User: Which surface of the target does this minibinder cover? The target is the bacterial 8-oxo-dGTP diphosphatase MutX: MKLATLCYIKKDGKTLMLHRIKKEKDYHKGKWNGVGGKFEPLESPEDCVKREVLEETGLNIINPRLRGMITFPMFDGEDDWYTFIFTAEEFSGNIKECSEGELHWIEDEKIMDLNLWDGDRVFLNWINGDKIFSAKFIYENKEFKDYKVIFY
The starting binder, our first reference, is: DEALAARLDSLFRIAEIMGRAARRSGDEEDMRYFRAFAASFRKYIEEKAKGNPELREEYLRRLRELLQ

Folding the sequences together gives this model.
């Protein structure tokens, strides 16, 4: 079982996206993701997302907003993944090089062109809404098959 | 054009999944997100396939059918 966060940092109609291209062994290789990573011991989701964003981007996000949680049963064929989804519109600091890939500010209307996980194309519509979502996303061999969602 | 067709197939399959999930749940929020995705996908088809009318019309027709 894996616990993780993802953060979509927004600025002037753009979202900071991570192109996963720097590590040889990366299940996400070639994908464009939000910024995030796995929990460390004793962390809340907010602790994790702030730490991971700082480590990966050099940015200090301010008042990250929880948008929802997604369960990915056996996402990588080994573990169930539980991922907390955040947005952040306020931050300080300057972007630094990321060891996991290249960081790019992508215009929101062009995100559909990116090589995303197909399920991300679904939940990225939800992160701008007013309700917190709880969803289960089914992947089989990297292929998105189905989902169920509840909006609170 | 083969790469574009593959991308359009992938996006259409996602629209199918969203439509099925929304109709299964009967939830207005799910249906609203499905329709919003479909609207964005229509714009994507029109932009990316503007140089290939046959491909554009094929996917626009299939998307209209999905929305019915």
């Amino acid at each position: 079982m894996k616990l993780a966060t993802l953060c979509y940092i927004k600025k002037d109609g753009k979202t900071l996206m991570l192109h996963r291209i720097k590590k040889e062994k990366d299940y996400h290789k070639g994908k464009w993701n939000g910024v995030g990573g796995k929990f460390e011991p004793l962390e809340s989701p907010e602790d994790c997302v702030k730490r991971e964003v700082l480590e990966e981007t050099g940015l200090n996000i301010i008042n990250p907003r929880l948008r929802g949680m997604i369960t990915f049963p056996m996402f990588d064929g080994e573990d169930d993944w539980y991922t907390f989804i955040f947005t952040a519109e306020e931050f300080s600091g300057n972007i630094k090089e990321c060891s996991e890939g290249e960081l790019h500010w992508i215009e929101d209307e062009k995100i559909m062109d990116l090589n995303l996980w197909d399920g991300d194309r679904v939940f990225l519509n939800w992160i701008n809404g007013d309700k917190i979502f709880s969803a289960k996303f089914i992947y089989e061999n990297k292929e998105f098959k189905d989902y169920k969602v509840i909006f609170y | 054009d083969e790469a574009l067709a593959a991308r359009l197939d992938s996006l259409f399959r996602i629209a199918e999944i969203m439509g099925r999930a929304a109709r299964r749940s009967g939830d207005e929020e799910d249906m609203r997100y499905f329709r919003a995705f479909a609207a964005s996908f229509r714009k994507y088809i029109e932009e990316k396939a503007k140089g290939n009318p046959e491909l554009r019309e094929e996917y626009l027709r299939r998307l209209r059918e999905l929305l019915q």

Expert: Two binder helices cover the target's helical stretch from M112 to W126 and the strand running from F144 to F151. All structures and binding outcomes here are computed, and none is measured.

User: Binder R7 hydrogen-bonds to the target's L114 backbone near R121, and binder E29 rests on F151. How do you rate R7F with E29T?

Expert: Very harmful, most likely. The mutant has no reliable predicted placement, so contacts cannot explain why.

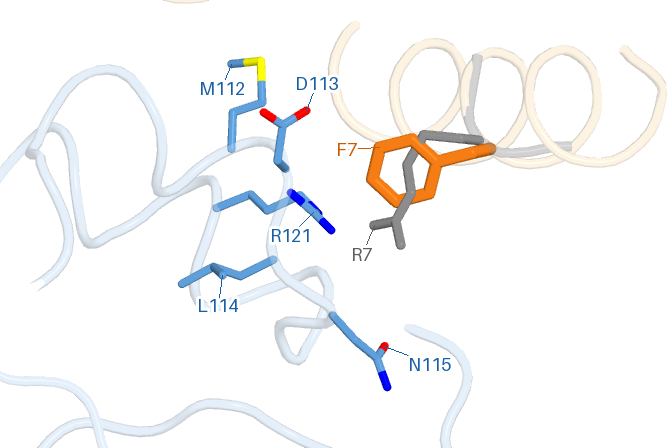
R7F overlaid on the reference pose near L114 and R121, with old side chains gray, new ones orange and target residues blue. These views use one predicted model apiece and draw its polar contacts as dashes; a bond that most other predictions lack is treated as absent in the text.

User: A21 sits against target Y147. Is the effect of A21L with E29Y positive, negative or null?

Expert: Strongly negative, in the prediction. The binding pose is uncertain; leucine may be too bulky here, but E29Y could also be responsible.

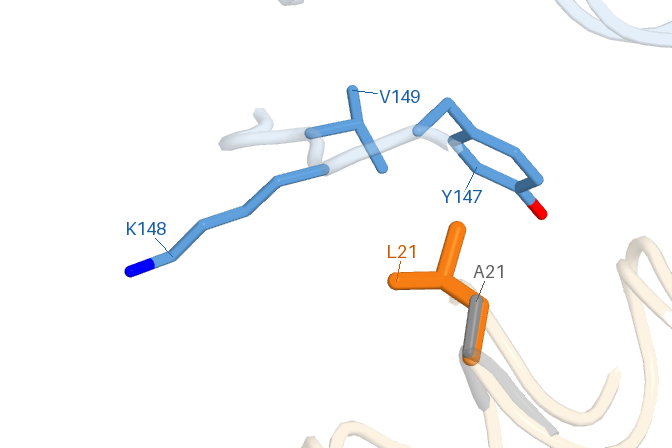
A21L overlaid on the reference pose near target Y147.

User: S10 hydrogen-bonds to target D118. Would S10D with A21I strengthen the grip?

Expert: No, the modelled grip is far weaker. No dependable pose emerges. Aspartate might repel D118, and isoleucine might crowd Y147.

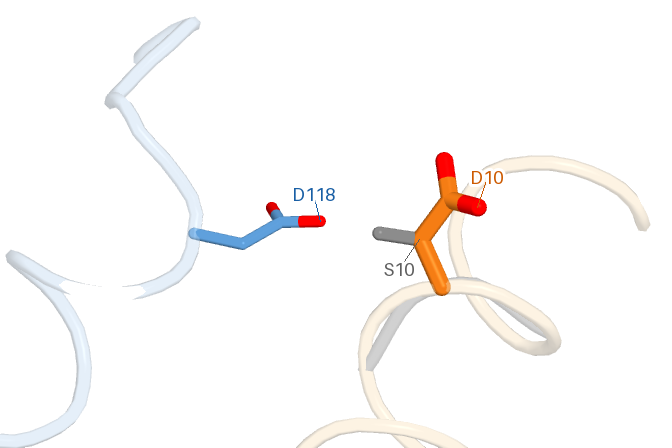
S10D overlaid on the reference pose near target D118.

User: Y44 lies against target M112 and D113, hydrogen-bonding to the latter. How do Y44R and E29T affect the favourability of binding?

Expert: It is predicted to fall sharply. T29 keeps F151, while R44 keeps M112 and forms a salt bridge with D113. However, binder L11 loses M112 and binder R13 loses its bond to the F144 backbone, so the charge pair may come with a poorer overall fit.

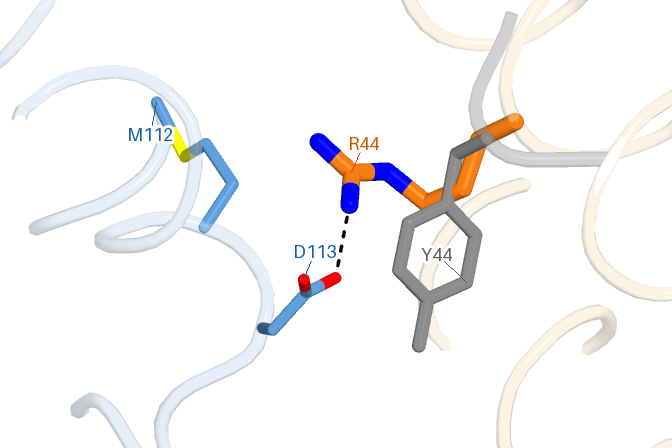
Y44R beside target M112 and D113.

User: I14 packs against target D118 and R121. How do you rate I14M with R7Q?

Expert: Most likely very damaging. The pose is too uncertain to point to either mutation.

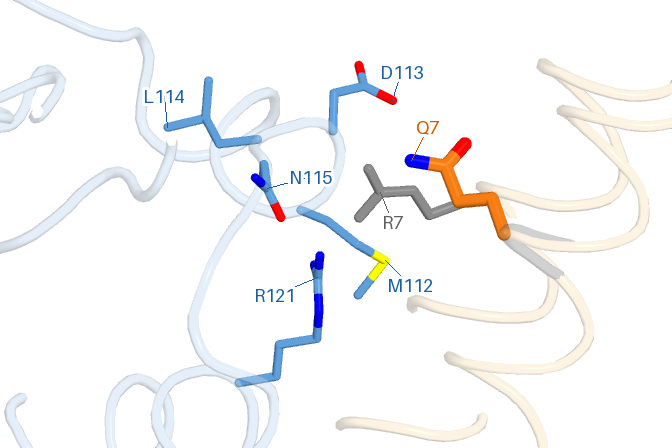
R7Q overlaid on the reference pose near target L114 and R121.

User: R13 touches target E143 and the F144 backbone; Y33 covers N125, W126 and F151. Which way do R13Q and Y33H move affinity?

Expert: Steeply down, by prediction, with no trustworthy pose. A smaller, more polar histidine may suit that aromatic patch poorly, though R13Q could contribute.

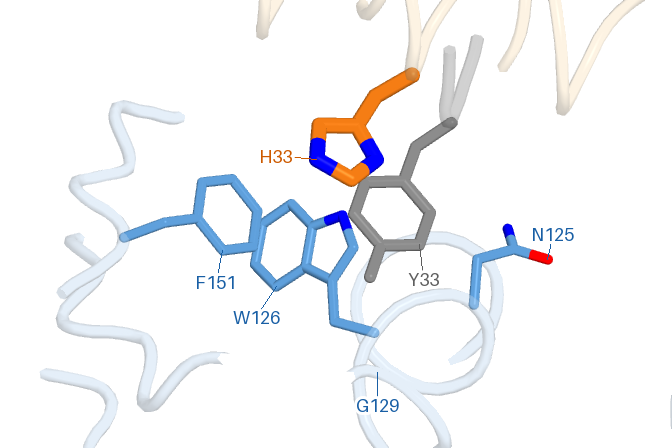
Y33H beside target N125, W126 and F151.

User: I17 rests on target F144, K145 and Y147, while D30 grazes V149 and F151. Would I17V with D30I tighten the hold?

Expert: No, the computed hold is much looser. V17 adds D146, I30 settles on V149 and F151, and binder E29 pairs with K131, while binder Y44 stops packing against D113. These mostly added contacts do not explain the drop.

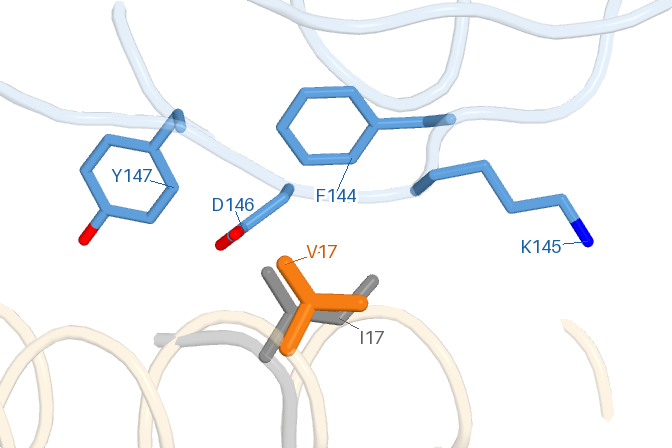
I17V beside target F144 to Y147.

User: S10 and I14 both meet target D118, and I14 also meets R121. What do S10R and I14V do to favourability?

Expert: It rises greatly in the model, and this mutant becomes the reference. R10 forms a salt bridge with D118 and hydrogen-bonds to the L116 backbone, despite the target's positive K31 and R121 nearby. V14 keeps isoleucine's partners; binder R7 moves away from R121, and R13 loses its backbone bond. The charge pair plausibly helps, but neither mutation is tested alone.

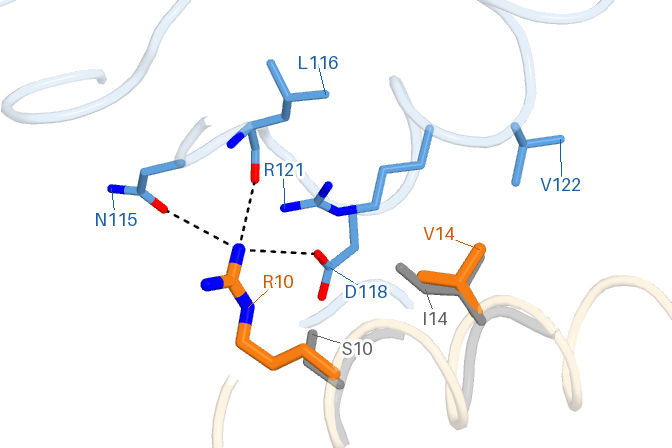
S10R and I14V near target L116, D118 and R121.

User: In this reference, I17 keeps its partners and E29 touches target K131 and F151. Your rating of I17T with E29Q?

Expert: Very harmful, most likely. T17 loses Y147 and Q29 makes no lasting contact. A polar threonine may suit the aromatic rings poorly, and glutamine lacks a charge to complement K131.

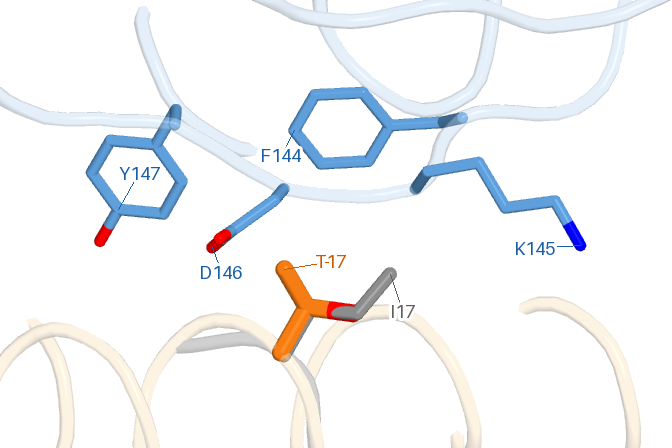
I17T beside target F144 to Y147.

User: Is I17A with Y44F, at the target's strand and at M112 and D113 respectively, positive, negative or null?

Expert: The predicted effect is strongly negative. A17 loses K145, and F44 only brushes D113. Alanine's smaller surface and the missing tyrosine hydroxyl could both matter.

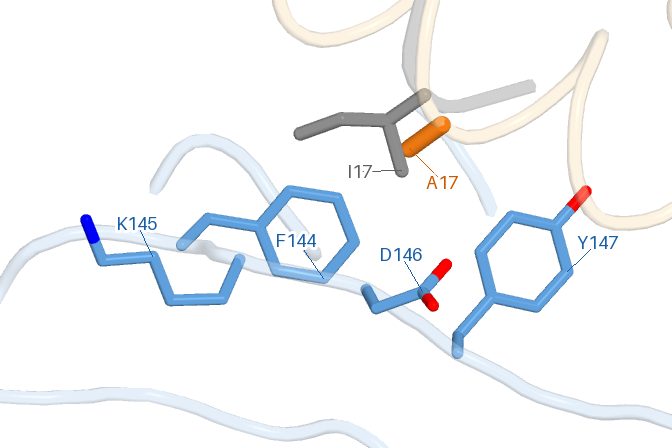
I17A beside target F144 to Y147.

User: F37 lightly touches target M112, R121 and N125, and F41 grazes M112. Would F37L with F41H improve the grip?

Expert: No, it is expected to weaken greatly. L37 just reaches N125, and H41 has no stable partner. Binder D30 gains a bond to Y147, but L11 and Y44 lose M112, and Y44 loses its D113 bond. The phenylalanines may brace their neighbours.

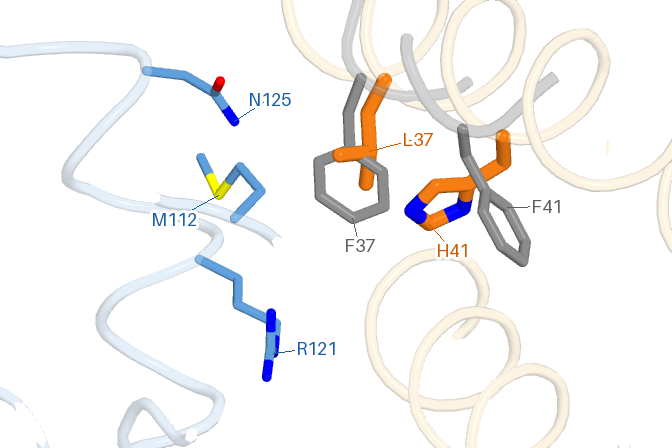
F37L and F41H near target M112, R121 and N125.

User: R10 engages target D118 and L116. How does favourability respond to R10S with F37S?

Expert: The computed value drops steeply. S10 only hydrogen-bonds to D118, S37 skims N125, and binder L11 loses M112. This fits a role for arginine, although removing the ring at 37 confounds the comparison.

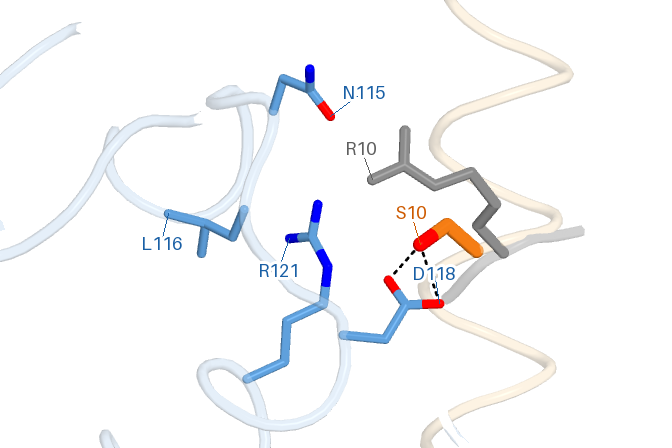
R10S near target L116 and D118.

User: E29 touches target K131 and F151, and Y44 holds M112 and D113. How do you rate E29Y with Y44A?

Expert: Harmful, most likely, though less drastically than the earlier losses. Y29 keeps both partners, but A44 falls out of contact. Binder L11 also loses M112, and R10 its salt bridge, suggesting that this end loosens.

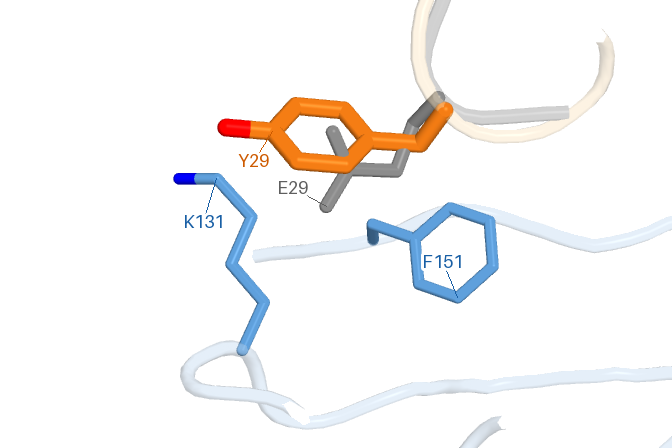
E29Y beside target K131 and F151.

User: Next to I17, binder R20 bonds to the target's K145 backbone and pairs with D146. What is the sign of I17L with R20Y?

Expert: Strongly negative, as modelled. The binder shifts, both new residues land on target Y152, and R10 loses its D118 salt bridge. Tyrosine cannot replace arginine's charge, and leucine's different branching may fit less well.

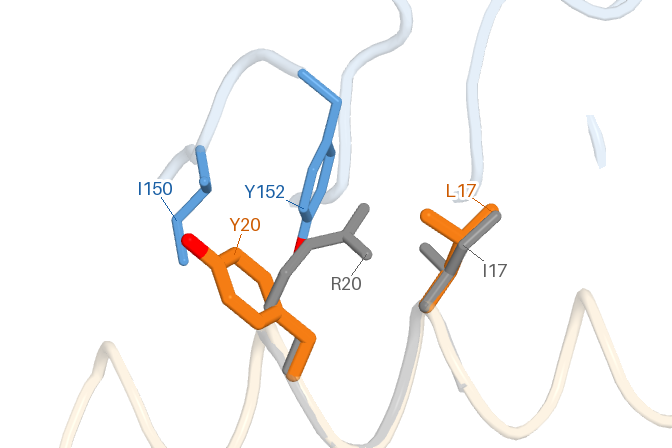
I17L and R20Y near target I150 and Y152, with the reference binder overlaid on the mutant's pose.

User: Y33 covers target N125, W126 and F151, and Y44 holds M112 and D113. Would Y33F with Y44R strengthen binding?

Expert: No, predicted binding is far weaker. The binder takes another pose, with F33 on target T71, P73, D80 and Y82, and R44 on F39, L42 and E43. These contacts say little about the original site.

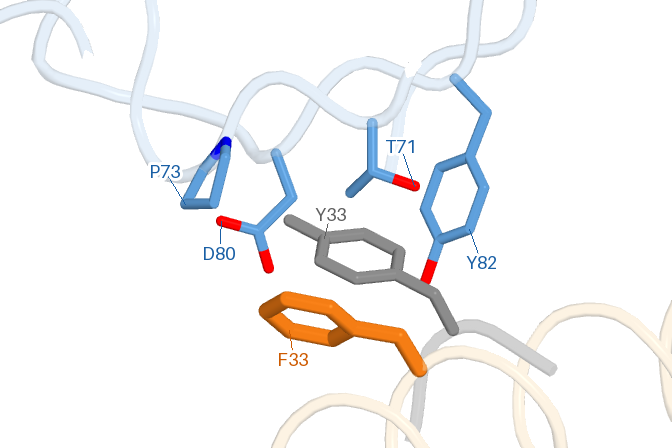
Y33F near target T71, P73, D80 and Y82, with the reference binder overlaid on the mutant's pose.

User: A21 meets target Y147, and E29 meets K131 and F151. How do A21D and E29F affect favourability?

Expert: It is expected to plunge, and the pose is unresolved. Pressing a charge against Y147 could be costly, as could losing the acid near K131.

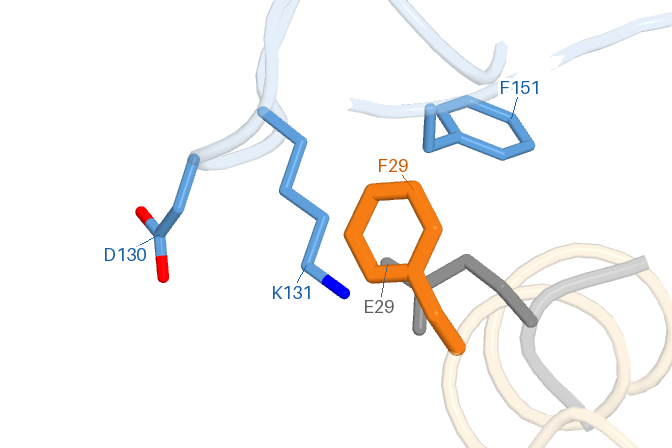
E29F near target K131 and F151.

User: D30 grazes target V149 and F151; F37 grazes M112, R121 and N125. How do you rate D30E with F37Y?

Expert: Beneficial, most likely, by a clear margin, so this becomes the reference. E30 packs against V149 and Y37 against M112. Slightly longer side chains may close small gaps, though their separate contributions are unknown.

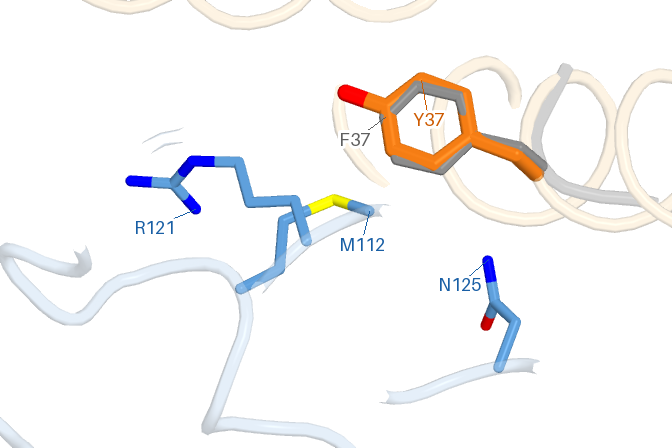
F37Y near target M112, R121 and N125.

User: Which design is best overall, and what does this target want?

Expert: The best carries S10R, I14V, D30E and F37Y, with a confidently modelled interface and far better predicted binding than the start: DEALAARLDRLFRVAEIMGRAARRSGDEEEMRYFRAYAASFRKYIEEKAKGNPELREEYLRRLRELLQ

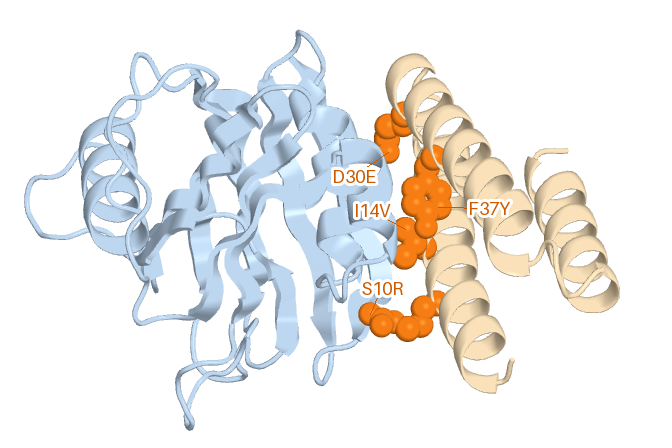
The final complex, with the target pale blue, the binder pale orange and mutated side chains as orange spheres.

Mutations come in pairs, so advice on single positions is inference. On the binder's first helix, the predictions favor arginine at 10 for target D118, alongside a compact valine at 14. They favor isoleucine at 17 and a small alanine at 21 against Y147, with arginines at 20 and 24 pairing with D146. L11 and M18, never varied, supply nonpolar contact with M112 and V122.

On the second helix, they favor glutamates at 29 and 30, facing K131 and V149, and tyrosine at 33 over W126 and F151. Around M112 they favor aromatic rings at 37, 41 and 44, with Y44's hydroxyl and K48 engaging D113.

They disfavor an acid facing D118, bulk or charge at 21, shrinking or reshaping I17, and stripping away the rings around M112.